The starting design is a 64-residue minibinder with three helices, and it lies against a largely helical face of its target, a glutathione S-transferase C-terminal domain-containing protein from Pseudomonadota.

The target sequence, possibly one domain of that protein: MAYMVAFEIHPLNNLRVLNRLGTQFDADDDAVAQWFVHWVTATFDPLEAMLAGSRETGQFCHGDAPTLADICLYSQIWNNQRFSIPIETWPTIARIFSDLDGLPGFRNAAPPNQPDAE

The starting binder: MRRFYMLLAKLIELFLKSPTDEVISLITEVIQFILMYPDSPNQEKIFKRYQRRYERLEREARNQ

Folding the sequences together gives this model.
């Protein structure tokens, strides 16, 4: 399921790991960005193929009601913006994100719209 | 950060029985915080706010 695939990214791309690449291995910002983009791409490419090819895919990742997969995907896509990763590379993912962003549960939680964003 | 992961596990349980917009928003905010702000100097304050939101939402779900 898509949320499981998104969880594969988080252990490798969380900020503590990214900072450690710099302090332990002297990775510069470009090397860190390449690491981040690599793991996003390695996960999103097969995720896109799965979503595009599955009859289980509806308005969202699994049918027409949001699931945990959609929550993980939505959150990961916002995290990708830190490295300006274009979403149009993955058209089914992009469509699902757009539909999720139209729902109040997701839109209100988007980083620019969070109550604590002040 | 371990307490944020523990809270996330409780929120996932709540979502499975009560998938409201407010539960979705809180899960998404907690995930975003874990991903983007694990070194925030405001972790304690933010955790307490998330914990209180969870407790309210959990009580509301029990009373439904």
């Amino acid at each position: 399921m898509a949320y499981m695939v998104a969880f594969e990214i988080h252990p490798l791309n969380n900020l503590r790991v990214l900072n450690r690449l710099g302090t332990q291995f002297d990775a510069d910002d470009d090397a860190v960005a390449q690491w981040f983009v690599h793991w996003v791409t390695a996960t999103f490419d097969p995720l896109e193929a799965m979503l595009a090819g599955s009859r289980e895919t509806g308005q969202f990742c699994h049918g027409d009601a949001p699931t945990l997969a959609d929550i993980c995907l939505y959150s990961q896509i916002w995290n990708n913006q830190r490295f300006s990763i274009p979403i149009e590379t993955w058209p089914t993912i992009a469509r699902i994100f757009s539909d999720l962003d139209g729902l109040p549960g997701f839109r209100n939680a988007a980083p620019p719209n969070q109550p604590d964003a002040e | 950060m371990r307490r944020f992961y523990m809270l996330l596990a409780k929120l996932i349980e709540l979502f499975l029985k009560s998938p409201t917009d407010e539960v979705i928003s809180l899960i998404t905010e907690v995930i975003q915080f874990i991903l983007m702000y694990p070194d925030s100097p405001n972790q304690e304050k933010i955790f307490k706010r998330y914990q209180r939101r969870y407790e309210r939402l959990e009580r509301e779900a029990r009373n439904q």

Every structure and binding effect described here comes from computation rather than experiment.

The binder's second helix provides most of the interface. Near its beginning, I24 nestles among the target's I71, G105 and F106. Successive turns bring T28 against the target's Y74 and A109, Q32 against S75 and P111, and L35 against H10, S75 and N79. From the first helix, I12 and F15 cover the area around the target's L68, while Y5 hydrogen bonds to H10. From the third, R49 forms a salt bridge with the target's D116. Each trial is compared with the baseline, meaning the best design so far.

Trial 1, E29K, reverses the charge of a binder glutamate that rests against the target's A109 and Q114. Predicted binding is essentially unchanged, and the baseline stays. Lysine touches the same residues, though the binder's S25 loses its hydrogen bond to the backbone of target G105. The contact may depend more on a long side chain than on a negative charge.

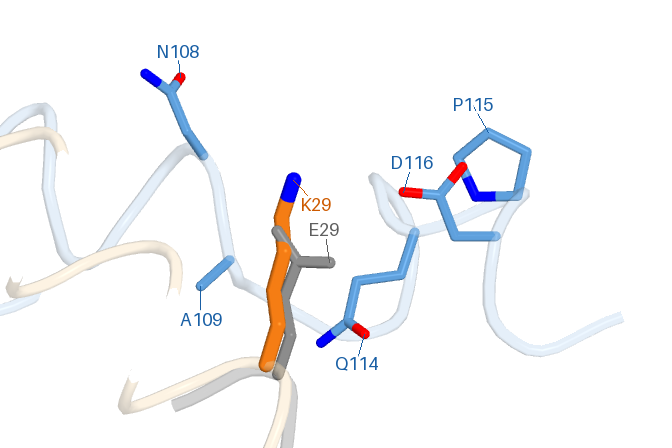
E29K beside target A109 and Q114, with the old side chain in gray, the new one in orange and target residues in blue. Dashes in these pictures mark polar contacts in a single prediction; the text goes by what most predictions agree on, which may be fewer bonds.

Trial 2 makes the change I24Y, replacing the isoleucine held by the target's I71, G105 and F106. The design is far less likely to bind, by the model. No reliable bound arrangement emerges, so there are no new contacts to inspect. Plausibly, the tyrosine ring does not match the space that isoleucine fills.

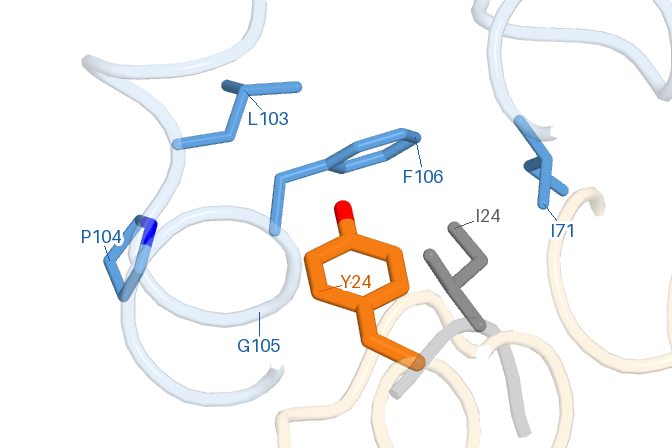
I24Y with target I71, G105 and F106.

In trial 3, D21N removes the charge from an aspartate lying against target G105. The change is predicted to be neutral and is not kept. Asparagine, which is nearly the same shape, still meets G105 and also reaches target P104. The charge seems to matter little at this end of the helix.

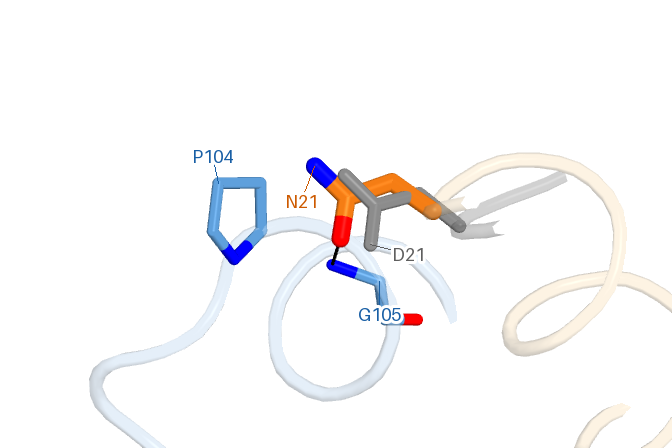
D21N next to target P104 and G105.

Trial 4 tries I24L, exchanging isoleucine for its isomer at the target's I71, G105 and F106. Predicted binding is sharply reduced, and the binder can no longer be placed with confidence. The two residues share their size and hydrophobic character, but isoleucine branches one carbon closer to the backbone. This suggests that the site selects for exact shape.

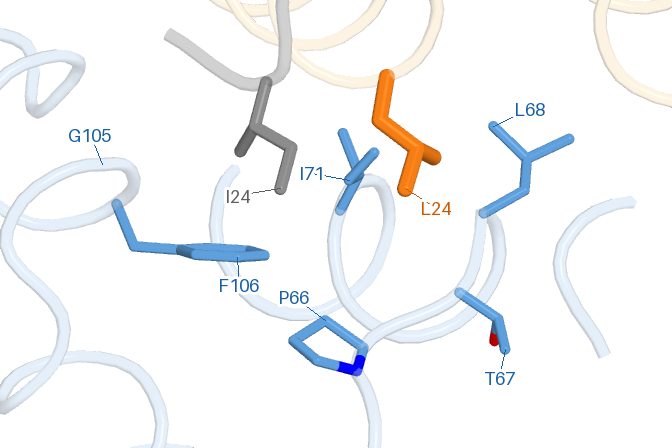
I24L among target L68, I71, G105 and F106.

Trial 5, E29A, trims the glutamate beside target A109 and Q114 to a methyl group. This is expected to hurt. Alanine only grazes those residues, and the binder's R49 loses its salt bridge to target D116, although binder D39 now touches target R16. The stem of the glutamate probably supplies packing that alanine cannot.

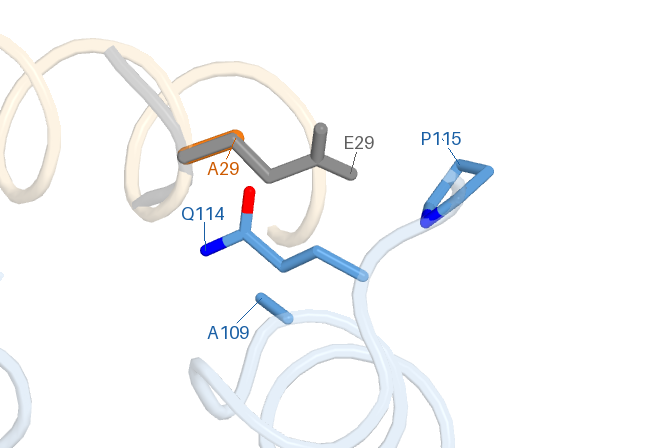
E29A with target A109, Q114 and P115.

Trial 6 moves to the first helix with I12L, where isoleucine touches target L68. The modelled interface deteriorates. Leucine keeps that contact, but the binder's F15, a turn away, loses its own contact with L68. The altered branching may disturb how the neighbors share this surface, a reason always to look beyond the changed residue.

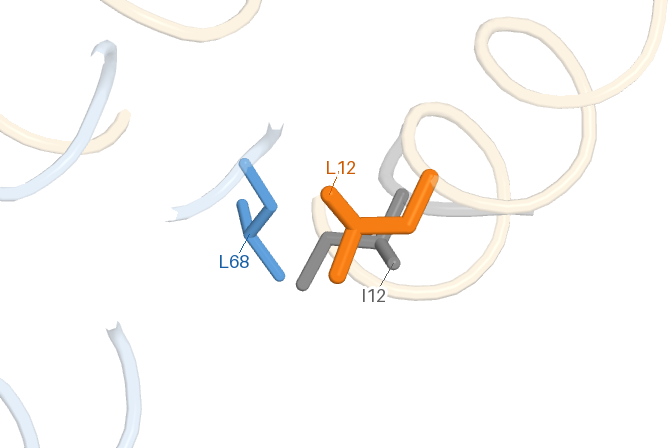
I12L beside target L68.

In trial 7, L35Y puts an aromatic ring in place of the leucine that meets target H10, S75 and N79. The change is predicted to be deleterious. Tyrosine touches the same residues, so the contacts alone do not explain the result. A flat ring with a polar group may suit the spot less well than an aliphatic side chain.

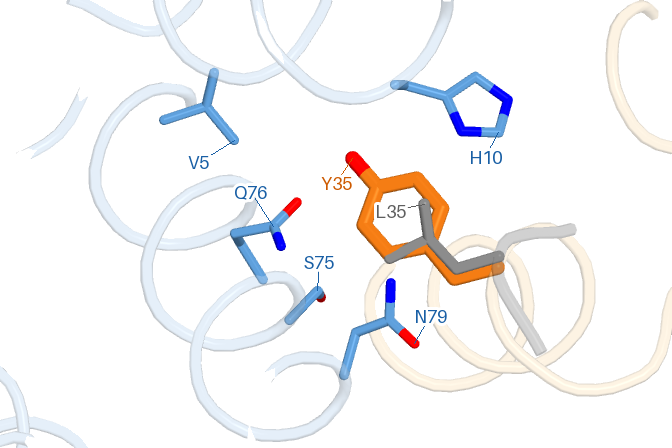
L35Y with target H10, S75 and N79.

Trial 8, I24R, substitutes arginine for the isoleucine against target I71, G105 and F106. It is expected to hurt badly, and the model finds no convincing complex. Arginine is long and charged, and a nonpolar site would probably offer little compensation for the water it must shed.

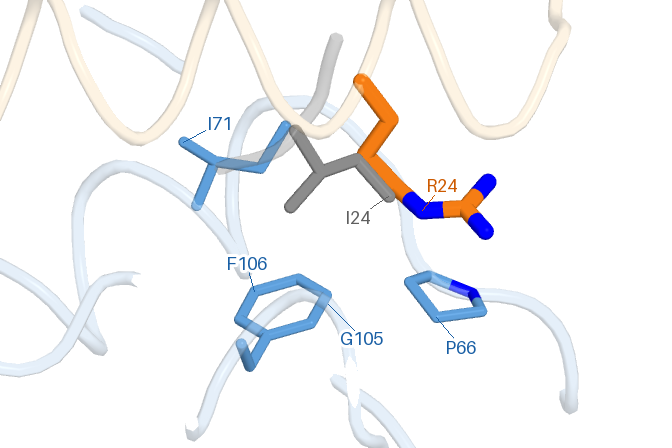
I24R near target P66, I71, G105 and F106.

Trial 9 replaces the same isoleucine, with the same target neighbors, through I24W. Predicted binding is again greatly reduced, with no dependable placement of the binder. Tryptophan offers plenty of hydrophobic surface, but its broad rings presumably cannot reproduce the fit of isoleucine.

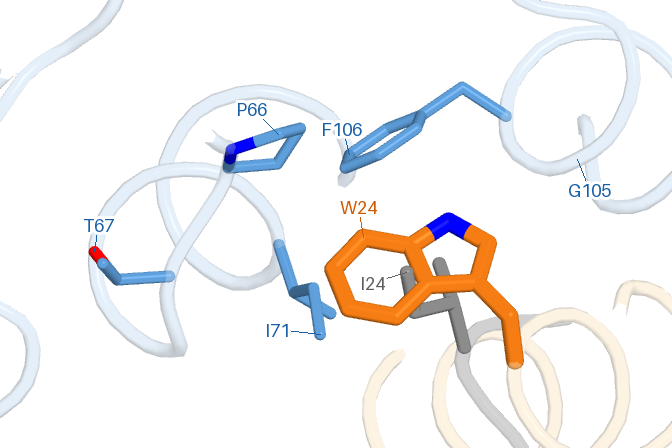
I24W near target T67, I71, G105 and F106.

Trial 10, E29D, keeps the negative charge next to target A109 and Q114 while shortening the side chain by one carbon. This is predicted to be strongly deleterious, leaving the bound arrangement uncertain. Aspartate has less reach, holds its charge nearer the backbone and favors helices less than glutamate does. Together these might explain why it fares worse than alanine.

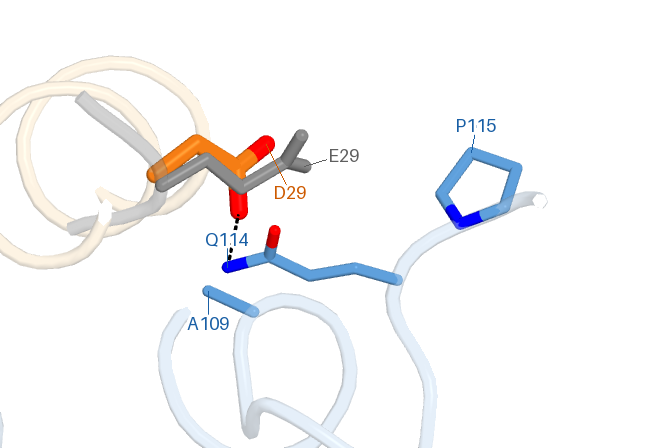
E29D with target A109, Q114 and P115.

In trial 11, T28D replaces the threonine that sits against target Y74 and A109. By the model, binding becomes much less likely, and no trustworthy complex is obtained. A likely cause is that a carboxylate lands in a close, mostly nonpolar part of the interface with no positive partner.

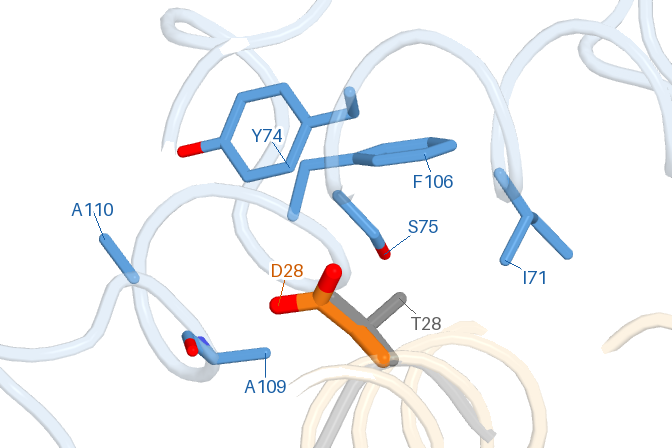
T28D, laid onto the earlier design's pose, with target Y74, S75, F106 and A109.

Trial 12, Y50F, removes the hydroxyl from a third-helix tyrosine that just brushes target Q114. Predicted binding stays about the same, so tyrosine remains. Phenylalanine makes no persistent contact with the target, and the position appears to be peripheral.

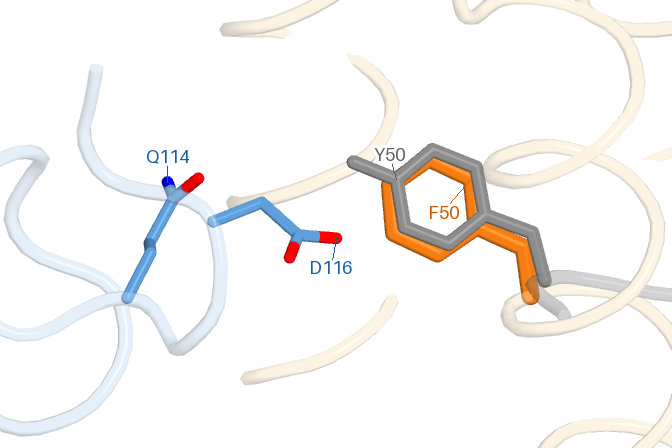
Y50F with target Q114 and D116.

Trial 13, T28S, takes the methyl group off the threonine at target Y74 and A109. Predicted binding is reduced. Serine hydrogen bonds to target S75, and binder Q32 gains a hydrogen bond to the backbone of A109. However, the threonine's packing is gone, and binder L35 loses touch with S75. The new bonds apparently do not repay the loss of a snug fit.

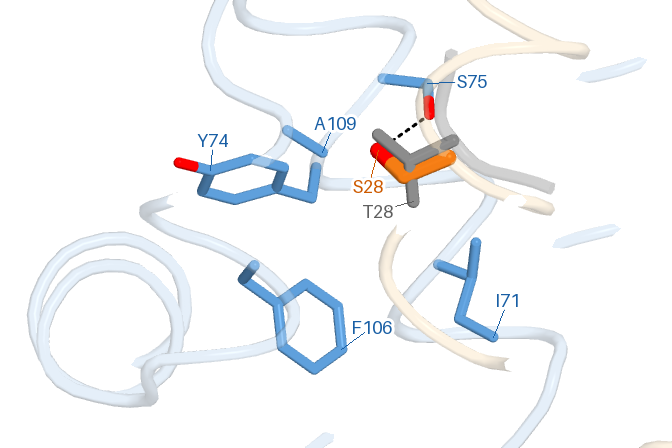
T28S among target Y74, S75 and A109.

Trial 14 shortens the glutamine lying on target S75 and P111 with the change Q32N. The design is less likely to bind, by the model. Asparagine retains P111 and hydrogen bonds to the target's S75 and A109 backbone, while the bond between binder Y5 and target H10 disappears. Satisfying the shorter amide may shift the binder at a cost elsewhere.

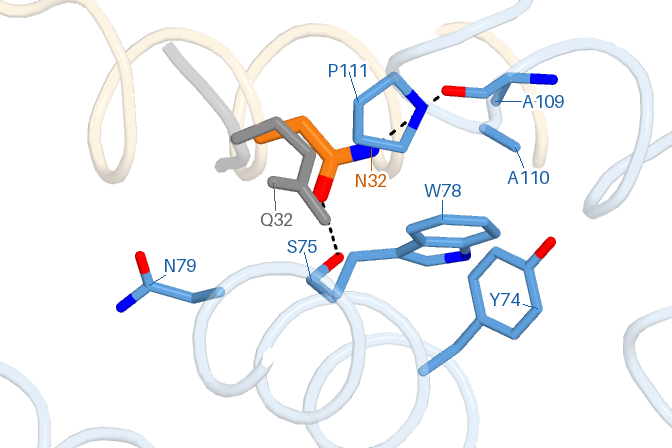
Q32N with target S75, A109 and P111.

In trial 15, F15M swaps a flexible chain for the ring that spans target T67, L68 and I71. The change is expected to hurt. Of those partners, methionine keeps only I71, which suggests that covering this patch takes the breadth of the ring.

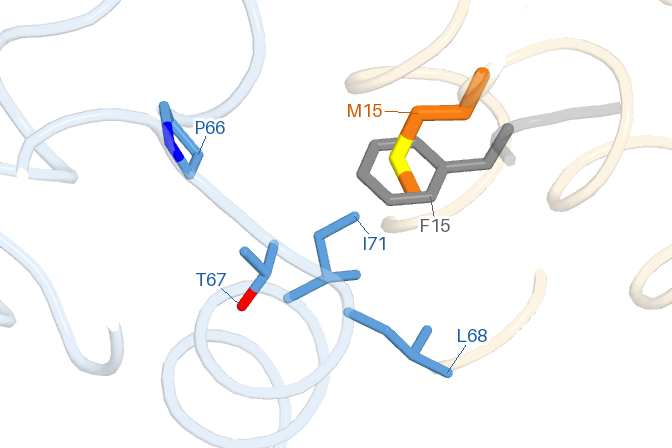
F15M beside target T67, L68 and I71.

Trial 16, L35H, introduces histidine where leucine contacts target H10, S75 and N79. Here the modelled interface deteriorates. Histidine touches the target's H10, N14 and N79, hydrogen bonds to N79, and makes a backbone-to-backbone hydrogen bond with L15. It leaves S75, however, as does binder I31, and binder Y5 loses its bond to H10. As with tyrosine, a polar ring seems a poor substitute for leucine's packing.

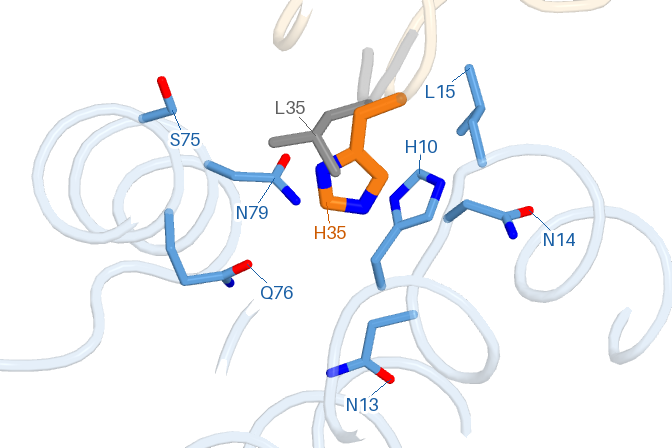
L35H with target H10, N14, L15 and N79.

Trial 17, Q32L, makes the glutamine at target S75 and P111 a leucine. The change is predicted to be beneficial, and this design becomes the baseline. Leucine rests on the same residues, so the gain probably lies in the nature of the contact. Burying an amide costs its hydrogen bonds with water, whereas burying leucine is favorable. That reading also fits the poorer result with asparagine.

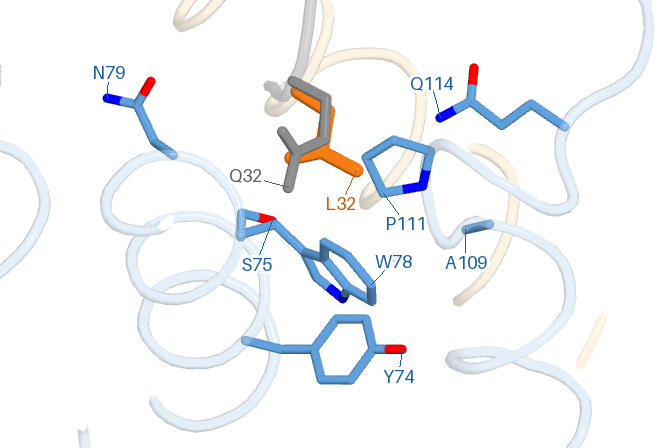
Q32L among target S75, W78 and P111.

Trial 18 adds T28M to the Q32L baseline, lengthening the side chain that faces target Y74 and A109. Predicted binding falls steeply, and threonine stays. Methionine keeps those partners and reaches target I71 and F106, but the binder's Y5, L35 and M36 lose their respective interactions with target H10, S75 and N79. The larger residue may act as a wedge, gaining local contact while lifting other parts of the binder away.

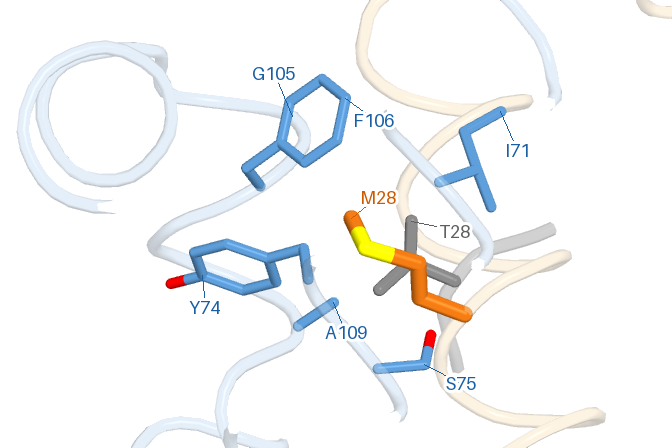
T28M with target I71, Y74, F106 and A109.

Trial 19 applies E29K to the Q32L baseline, again replacing the glutamate against target A109 and Q114. This time the modelled interface improves, and the change is kept. Lysine holds the same partners, while binder F33 and Y37 gain contact with target A117, and binder M36 with target W78. Perhaps leucine at 32 lets the helix settle so that lysine's charge can favor the approach of the target's acidic tail. The mechanism is uncertain, but a change that is neutral in one background can evidently be useful in another.

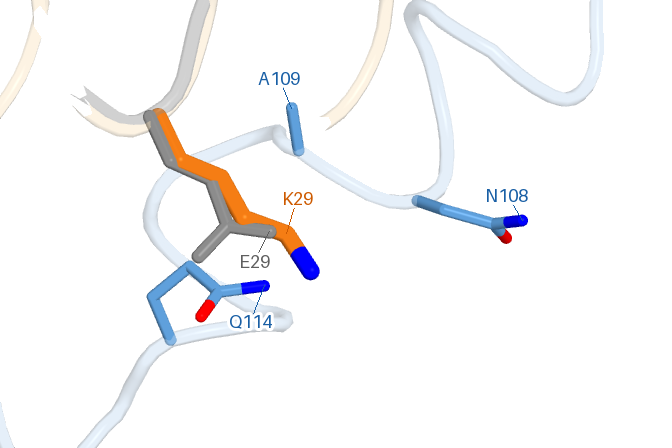
E29K beside target N108, A109 and Q114.

The best design overall carries Q32L and E29K: MRRFYMLLAKLIELFLKSPTDEVISLITKVILFILMYPDSPNQEKIFKRYQRRYERLEREARNQ

Its predicted binding is greatly improved over the start, and its interface is modelled with confidence. Binder L32 lies against target S75, W78 and P111. The target's tail is also well engaged: binder S40 and N42 hydrogen bond to the backbones of A117 and D116, respectively, and binder I46 rests against both residues.

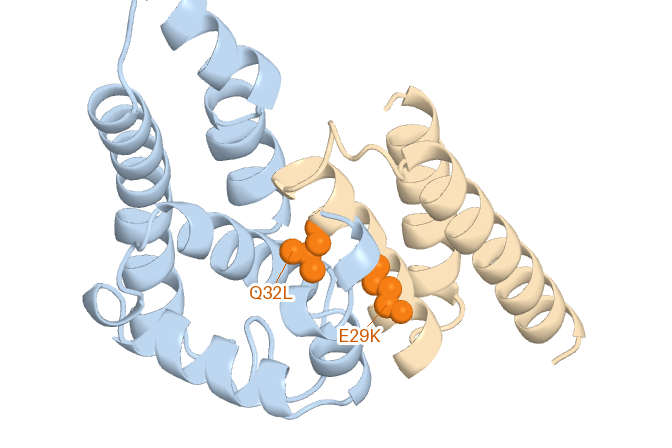
The whole final complex, with the target in pale blue, the binder in pale orange and the side chains that differ from the start as orange spheres.

Against this target, the predictions favor a closely fitted, mostly nonpolar face on the binder's second helix. That means isoleucine at 24, where every substitute tried is strongly disfavored, compact threonine at 28, and leucine at both 32 and 35. Position 29 does best with a long side chain, particularly lysine when leucine occupies 32. On the first helix, isoleucine at 12 and phenylalanine at 15 are preferred. The best design also retains the Y5 hydrogen bond and R49 salt bridge, though neither residue is varied directly, and positions 21 and 50 tolerate conservative changes.

The predictions argue against added bulk or charge at 24 and 28, short side chains at 29, polar rings at 35, and trading good packing for extra hydrogen bonds around the target's S75 and N79.